# Editing a minibinder against a bacterial transport-associated OB domain

The target is a bacterial transport-associated OB domain, type 1, which may be one part of a larger protein.

Target sequence: MRISDPNKLVGKIMKVNPGQDMTEVIIDVGDQAVTATITTGAAHAMNLHNGDEVFAMFNSTSVSLIKDTKEPRRDYGF

The site is an exposed strand edge, together with the nonpolar side chains and short helix beside it. A 72-residue minibinder pairs its first strand with that edge and rests its sheet and helix on the surrounding surface.

Starting binder sequence: SPKVFIAYEPERGFNLVLKKEGDKLAIHLSYDYGREEQAIYKDGVFLGAENISKEDLETVKAYIDEFLPVIN

In silico complex, binder last:
Amino acid sequence: MRISDPNKLVGKIMKVNPGQDMTEVIIDVGDQAVTATITTGAAHAMNLHNGDEVFAMFNSTSVSLIKDTKEPRRDYGF
Amino acid sequence: SPKVFIAYEPERGFNLVLKKEGDKLAIHLSYDYGREEQAIYKDGVFLGAENISKEDLETVKAYIDEFLPVIN
Repeated sequence: MRISDPNKLVGKIMKVNPGQDMTEVIIDVGDQAVTATITTGAAHAMNLHNGDEVFAMFNSTSVSLIKDTKEPRRDYGF
Repeated sequence: SPKVFIAYEPERGFNLVLKKEGDKLAIHLSYDYGREEQAIYKDGVFLGAENISKEDLETVKAYIDEFLPVIN
């Protein structure tokens, strides 16, 4: 699986950890795993499963870091 | 190719999940204040999106435009 830039990740769901209100989605992006947090309602409605291929975008609050960063990230928790 | 898209949009205050379902995209928006909305994108139009503002739909369209080339 390949990371195309620091704001965009492609990987496969390794695990879906439902909580009462929020669900953690663990995504294997090759050399590391990234956690995306969504509502449990979204996880159920969209029927997310281990093995689903995911395209994830996260929004960095630092514009200068986005311009300069091209390396994979170890943990991108939302 | 990916079938699921996940993003957080801080300026509009929602999480977005898109899922490819045949020739359509299922849409789920989860707002920070707790409201959740569902819709469908098919053939260039939003369906079932009556409770989603035009501004939020414009933002969702921008994300769809990022996702569609990745899935074909």

Every structure and binding effect described here is computed, not measured. Each design applies its edits to the parent sequence, meaning the best binder up to that point.

## Design 1: K3→R + F5→R + P10→D + Y63→N

How does K3→R + F5→R + P10→D + Y63→N change affinity for the target?

Prediction: Probably lowers it sharply, and no reliable complex emerges. In the parent sequence, F5 lies against target F55 and M57, and Y63 also covers M57. Putting charged or polar groups on this nonpolar patch may be the cost, though no edit is tested alone.

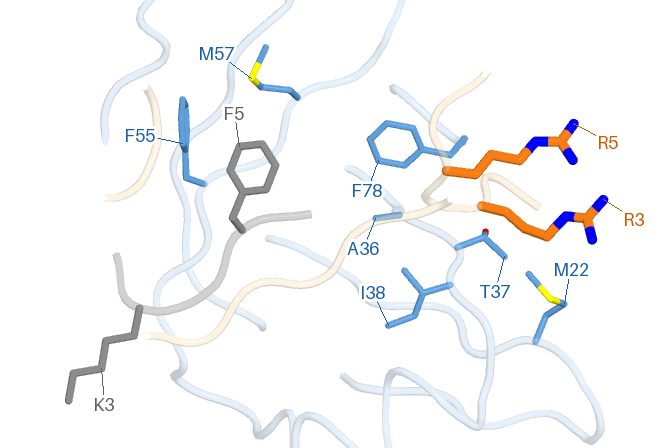
F5→R and K3→R are overlaid on the parent pose near target F55 and M57, with old side chains gray, new ones orange and target residues blue. These views use one predicted model apiece and draw its polar contacts as dashes; the description keeps to bonds found in a majority of the models.

## Design 2: P2→H + V4→M + K19→W + H28→Y

By your best estimate, does P2→H + V4→M + K19→W + H28→Y strengthen, weaken or preserve binding?

Prediction: Weakens it greatly, by this estimate, leaving the binder's placement uncertain. Before the edits, binder V4 fits against target L48 and V54, while binder K19 hydrogen-bonds to the backbone of target M46 and N47. The larger replacements may crowd the site, and tryptophan lacks lysine's flexible, amine-tipped reach.

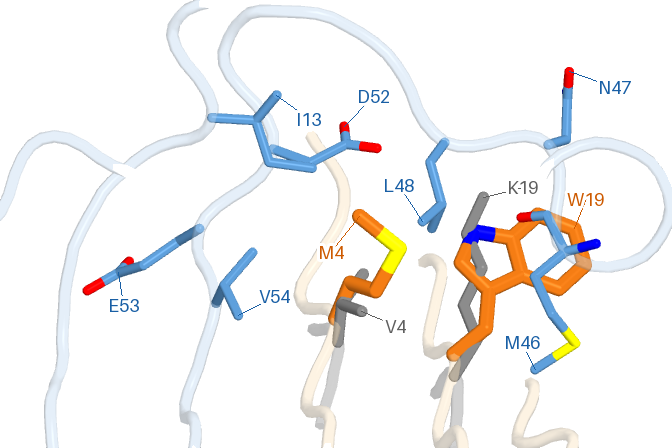
V4→M and K19→W are overlaid on the parent pose beside target M46, N47, L48 and V54.

## Design 3: E9→F + A26→I + E36→D + E66→Y

Where does E9→F + A26→I + E36→D + E66→Y stand relative to the parent sequence in binding the target?

Prediction: Far behind, with no dependable bound structure. Tyrosine cannot reproduce the salt bridge from binder E66 to target K8, and aspartate may be too short to keep binder E36's hydrogen bond to target T39. Either could contribute.

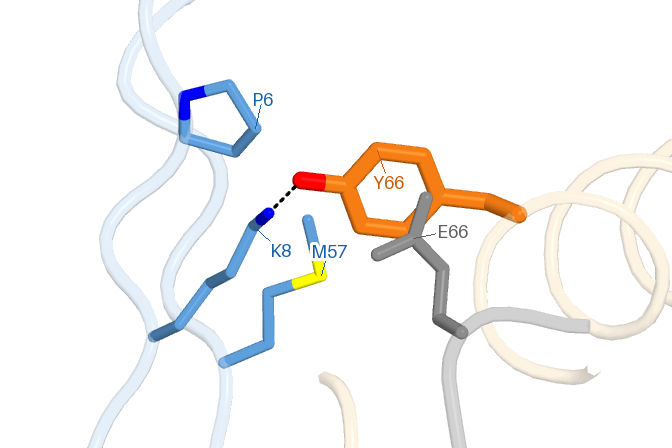
E66→Y is shown with target P6, K8 and M57.

## Design 4: I6→V + A7→E + H28→E + Y63→L

How does I6→V + A7→E + H28→E + Y63→L change affinity?

Prediction: Probably lowers it a great deal, and the binder finds no clear position. In the parent sequence, A7 touches target M57, and H28 rests on target A42 and M46. Glutamates here would bring charge against nonpolar surfaces, plausibly shedding water without gaining a partner.

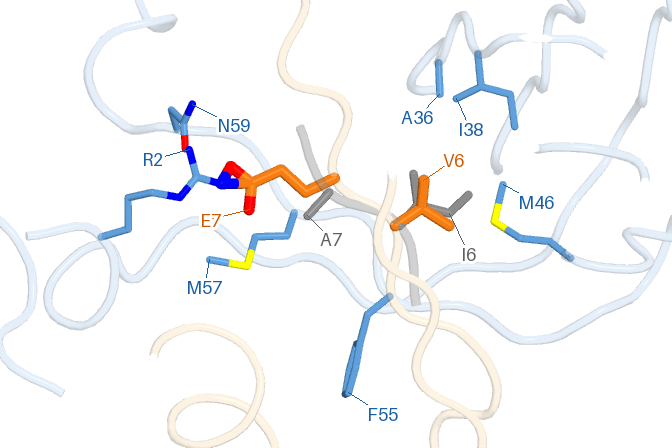
I6→V and A7→E are shown with target A36, I38, F55 and M57.

## Design 5: P2→H + V4→W + L18→Y + Y63→I

Would you expect P2→H + V4→W + L18→Y + Y63→I to strengthen, weaken or preserve binding?

Prediction: Weakens it severely, and no trustworthy pose results. Binder V4 belongs to the pairing strand, with backbone hydrogen bonds to target E53 and F55. A bulky tryptophan could pry the strands apart, although the accompanying edits may also matter.

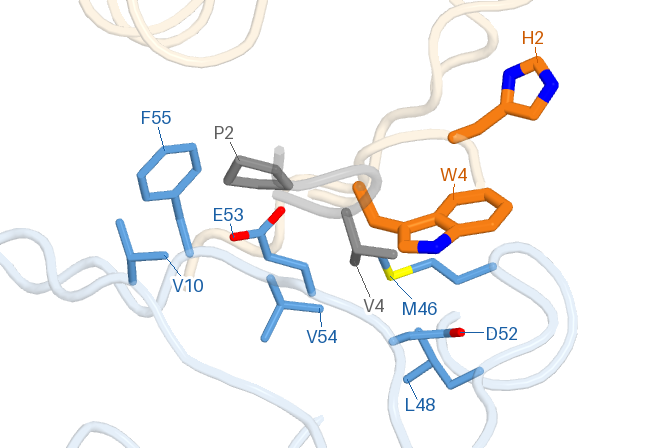
V4→W and P2→H appear beside target L48, E53, V54 and F55.

## Design 6: K3→N + P10→E

Where does K3→N + P10→E place the binder relative to the parent sequence?

Prediction: Ahead in binding. Binder N3 keeps lysine's backbone pairing with target E53 and adds hydrogen bonds to target D52 and the E53 backbone. In another loop, binder P10 only grazes target N59, whereas E10 hydrogen-bonds to target S62. Target D52 also gains packing from binder V4 and a salt bridge from binder K19. The short amide seems well suited to securing the strand's end, but the credit is shared. Both edits carry forward.

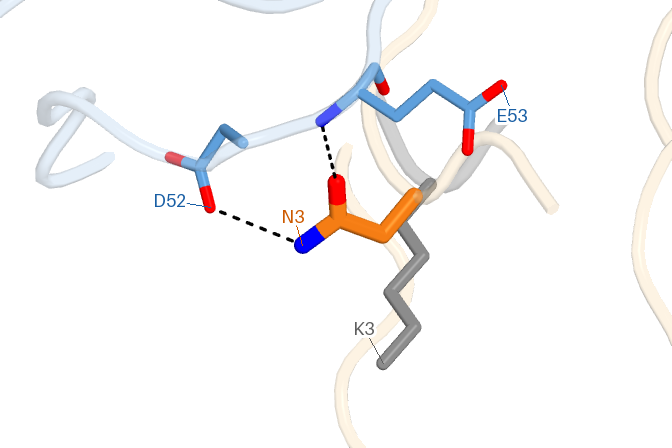
K3→N is shown with target D52 and E53.

## Design 7: F5→L + I6→L

What does F5→L + I6→L do to affinity?

Prediction: Probably raises it. Binder L5 covers target F55 and M57 just as phenylalanine does, so a ring appears unnecessary. Binder L6 retains the strand pairing and target V54 but leaves target F78. Elsewhere, binder E36 replaces S30 in packing against target T39, and binder V17 loses target I38. These exchanges do not clearly explain the gain. Both edits join the parent sequence.

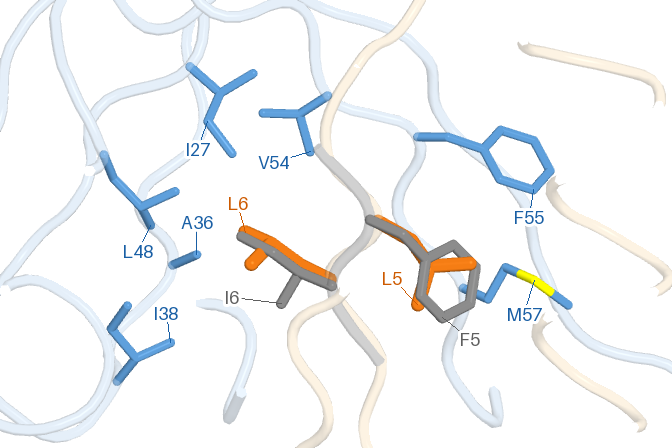
I6→L and F5→L appear among target I38, V54, F55 and M57.

## Design 8: E36→D + T59→V

Does E36→D + T59→V strengthen, weaken or preserve binding, by your estimate?

Prediction: Weakens it, by this estimate. Binder E36, on the fourth strand, hydrogen-bonds to target T39, but the shorter D36 hardly reaches it. Binder N3 and V4 also lose contacts with target D52. Binder position 59 makes no lasting contact either way, so lost reach at 36 is the likelier cause.

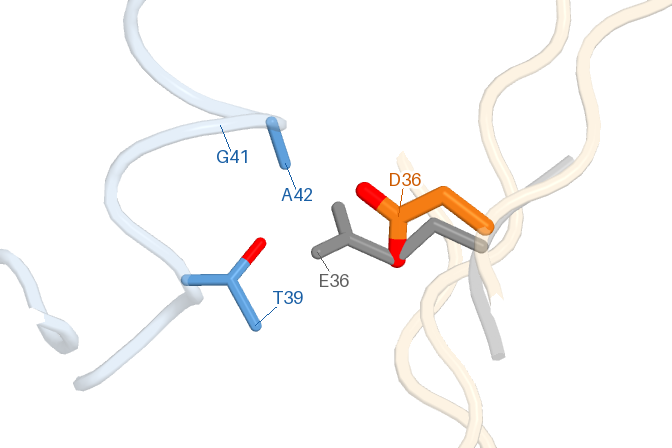
E36→D is shown with target T39, G41 and A42.

## Design 9: L6→F + Y8→T + V17→I + Y63→W

Where does L6→F + Y8→T + V17→I + Y63→W stand against the parent sequence?

Prediction: Far behind in binding. Binder F6 reaches beyond target V54 to V25, I27, A36, L48 and A56. Yet the binder shifts, losing the hydrogen bonds from its N3 to target D52 and from its S30 to target T39. Extra packing apparently fails to repay the disturbance elsewhere.

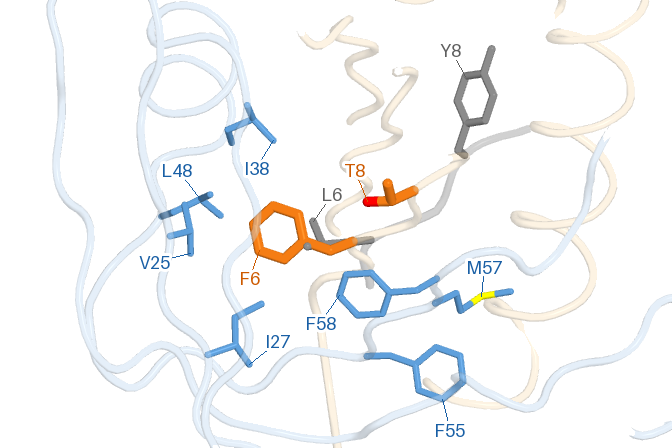
L6→F and Y8→T appear with target V25, I27, L48, M57 and F58.

## Design 10: N3→R + L6→Q + E10→R + L18→M

How does N3→R + L6→Q + E10→R + L18→M change affinity?

Prediction: Probably lowers it steeply, with no convincing complex. Glutamine puts a polar amide where binder L6 meets nonpolar target V54, and arginine replaces the compact N3 that bonds to target D52. Both could unsettle the pairing strand.

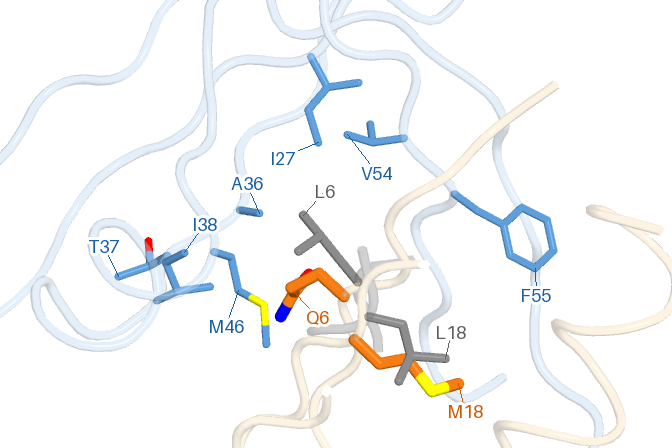
L6→Q and L18→M are shown near target I27, I38, M46 and V54.

## Design 11: V4→S + L5→A + Y8→I + E36→L

Is V4→S + L5→A + Y8→I + E36→L likely to strengthen, weaken or preserve binding?

Prediction: Weakens it greatly. Binder S4 gives up valine's packing against target L48, D52 and V54, and binder L36 loses the hydrogen bond to target T39. The binder moves, and its backbone bonds to target E53 disappear. This suggests that strand pairing relies on nonpolar side chains to hold it in place.

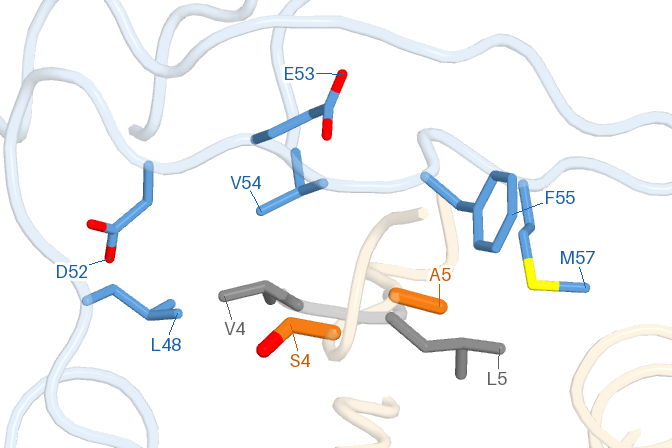
V4→S and L5→A appear with target L48, V54, F55 and M57.

## Design 12: V4→R + S30→N

Where does V4→R + S30→N rank beside the parent sequence in binding?

Prediction: Far behind, and its bound arrangement is uncertain. Arginine brings length and charge to the spot that binder V4 fills against target L48 and V54, a likely mismatch. Asparagine may also disturb the hydrogen bond from binder S30 to target T39.

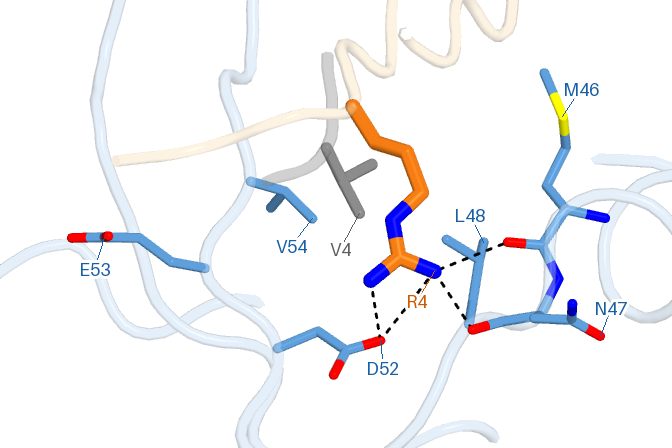
V4→R is shown with target L48, D52 and V54.

## Design 13: L5→M + H28→K

How does L5→M + H28→K affect affinity?

Prediction: Probably lowers it sharply, and the binder cannot be placed reliably. Methionine keeps binder position 5 nonpolar for target F55 and M57. Suspicion therefore leans toward lysine, which replaces the H28 ring lying on target A42 and M46 with a flexible, charged chain, but the effects are not separated.

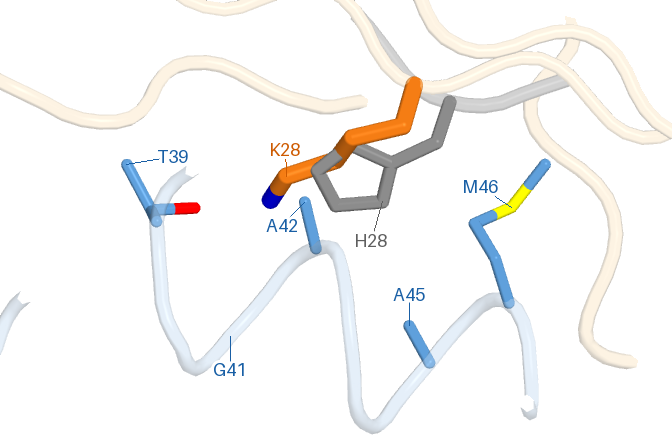
H28→K appears beside target A42, A45 and M46.

## Design 14: E10→D + E66→R

By your best estimate, does E10→D + E66→R strengthen, weaken or preserve binding?

Prediction: Weakens it severely, with no credible pose. In the current parent sequence, E10 only brushes target N59 and T61, whereas E66 forms a salt bridge with target K8. Reversing that charge plausibly turns attraction into repulsion.

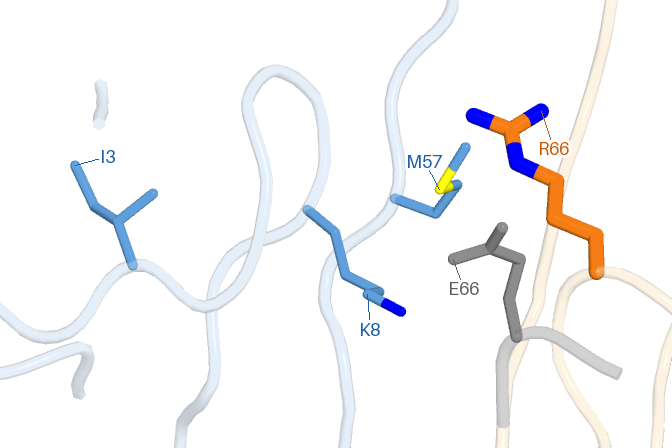
E66→R is shown with target I3, K8 and M57.

## Design 15: L6→I + A62→L

Where does L6→I + A62→L stand relative to the parent sequence?

Prediction: Far behind in binding. Binder I6 keeps its backbone pairing but trades target V54 for I27. On the binder's helix, A62 touches target I3, while L62 finds no stable contact. A small residue may fit better there, though these modest changes do not fully explain so large a drop.

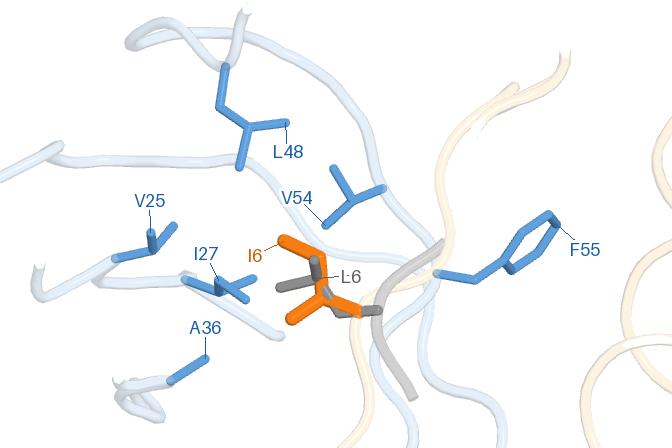
L6→I appears among target V25, I27, L48 and V54.

## Design 16: N3→Q + E10→P

How does N3→Q + E10→P change affinity?

Prediction: Probably lowers it a great deal. Binder Q3 keeps the backbone pairing with target E53 but loses asparagine's additional hydrogen bonds, and target D52 also loses binder V4 and K19. The restored binder P10 rests against target N59. Glutamine's extra carbon may misplace the amide, although the proline could share responsibility.

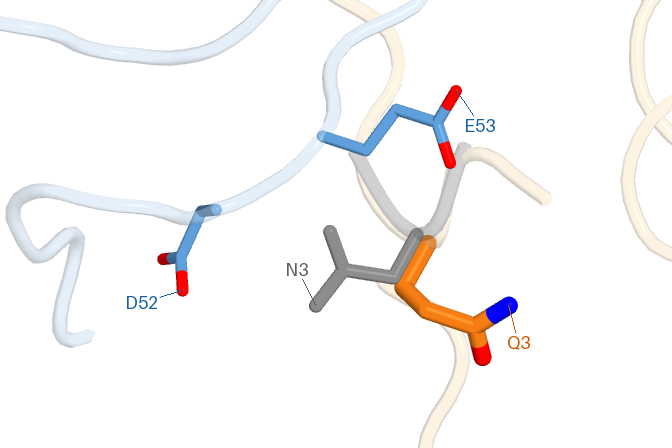
N3→Q is shown with target D52 and E53.

## Design 17: Y8→R + T59→I

Would you expect Y8→R + T59→I to strengthen, weaken or preserve binding?

Prediction: Roughly preserves it. Binder R8 keeps tyrosine's backbone hydrogen bond to target M57, a bond that needs no particular side chain, and touches target F78. Binder I59 newly reaches target R2. These contacts near the target's chain ends seem to add little, and the edits are not kept.

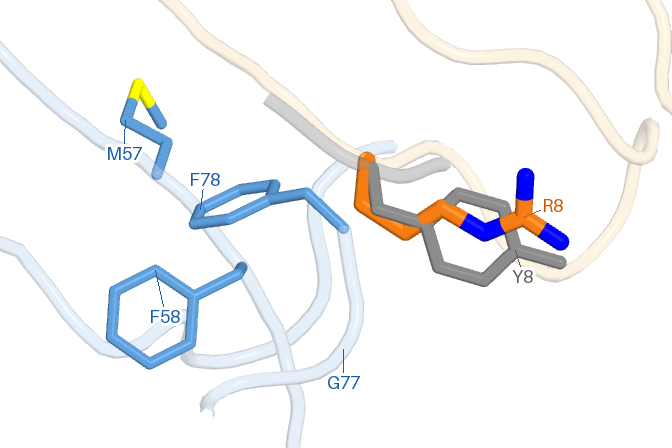
Y8→R appears with target M57, F58 and F78.

## Design 18: L6→I + N15→Q + A26→K + D32→E

Where does L6→I + N15→Q + A26→K + D32→E stand against the parent sequence?

Prediction: Ahead in binding. Binder I6 touches target I38 as well as V54. Where binder N15 only skims target F78, Q15 hydrogen-bonds to the backbone of target T37 and T39 and lies against I38. Binder K26 keeps alanine's contact with target M46 and bonds to the target A45 backbone, while binder position 32 stays out of steady contact.

Binder Y8 also gains contacts with target T37 and S62, though binder A7 and E36 lose some packing. Longer polar side chains reaching the target's backbone may explain the gain. L6→I also occurs in design 15, so it cannot be called helpful by itself. All four edits are kept.

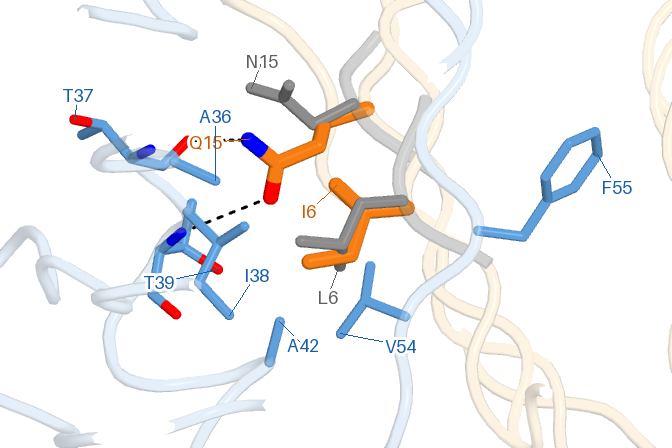
L6→I and N15→Q are shown with target T37, I38, T39 and V54.

## Which design comes out best?

Design 18 is the best overall and is predicted to bind far better than the start. It carries K3→N + F5→L + P10→E + N15→Q + A26→K + D32→E, with position 6 back at its original isoleucine.

Final binder sequence: SPNVLIAYEEERGFQLVLKKEGDKLKIHLSYEYGREEQAIYKDGVFLGAENISKEDLETVKAYIDEFLPVIN

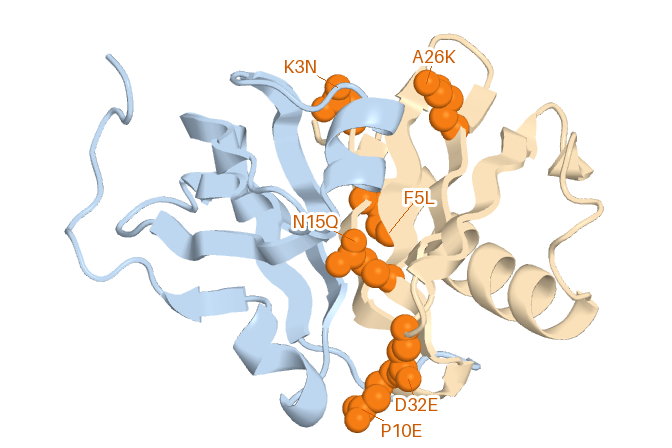
The final complex shows the target in pale blue and the binder in pale orange, with side chains that differ from the start as orange spheres.

## What does this target want from a binder?

The predictions favor a strand that pairs with the backbone of target E53, F55 and M57 and carries moderately sized nonpolar side chains: valine at binder position 4, leucine at 5, and isoleucine or leucine at 6. From the binder's helix, Y63, F67 and V70 cover target M57 and F55, a small A62 meets target I3, and an acidic E66 pairs with target K8. Binder V17 and H28 cover target M46.

Around this core, they favor polar groups of suitable length. Binder N3 and K19 engage target D52, binder S30 and E36 bond to target T39, and binder E10 reaches target T61. Binder Q15, K19 and K26 bond to exposed target backbone.

Because the edits come in groups, the warnings are inferences. The predictions disfavor bulky or polar residues at binder positions 4 and 6, charge at 5 or 28, loss of the acid at 66, a longer side chain at 3 and a shorter one at 36. They also argue against adding packing that displaces the existing hydrogen bonds.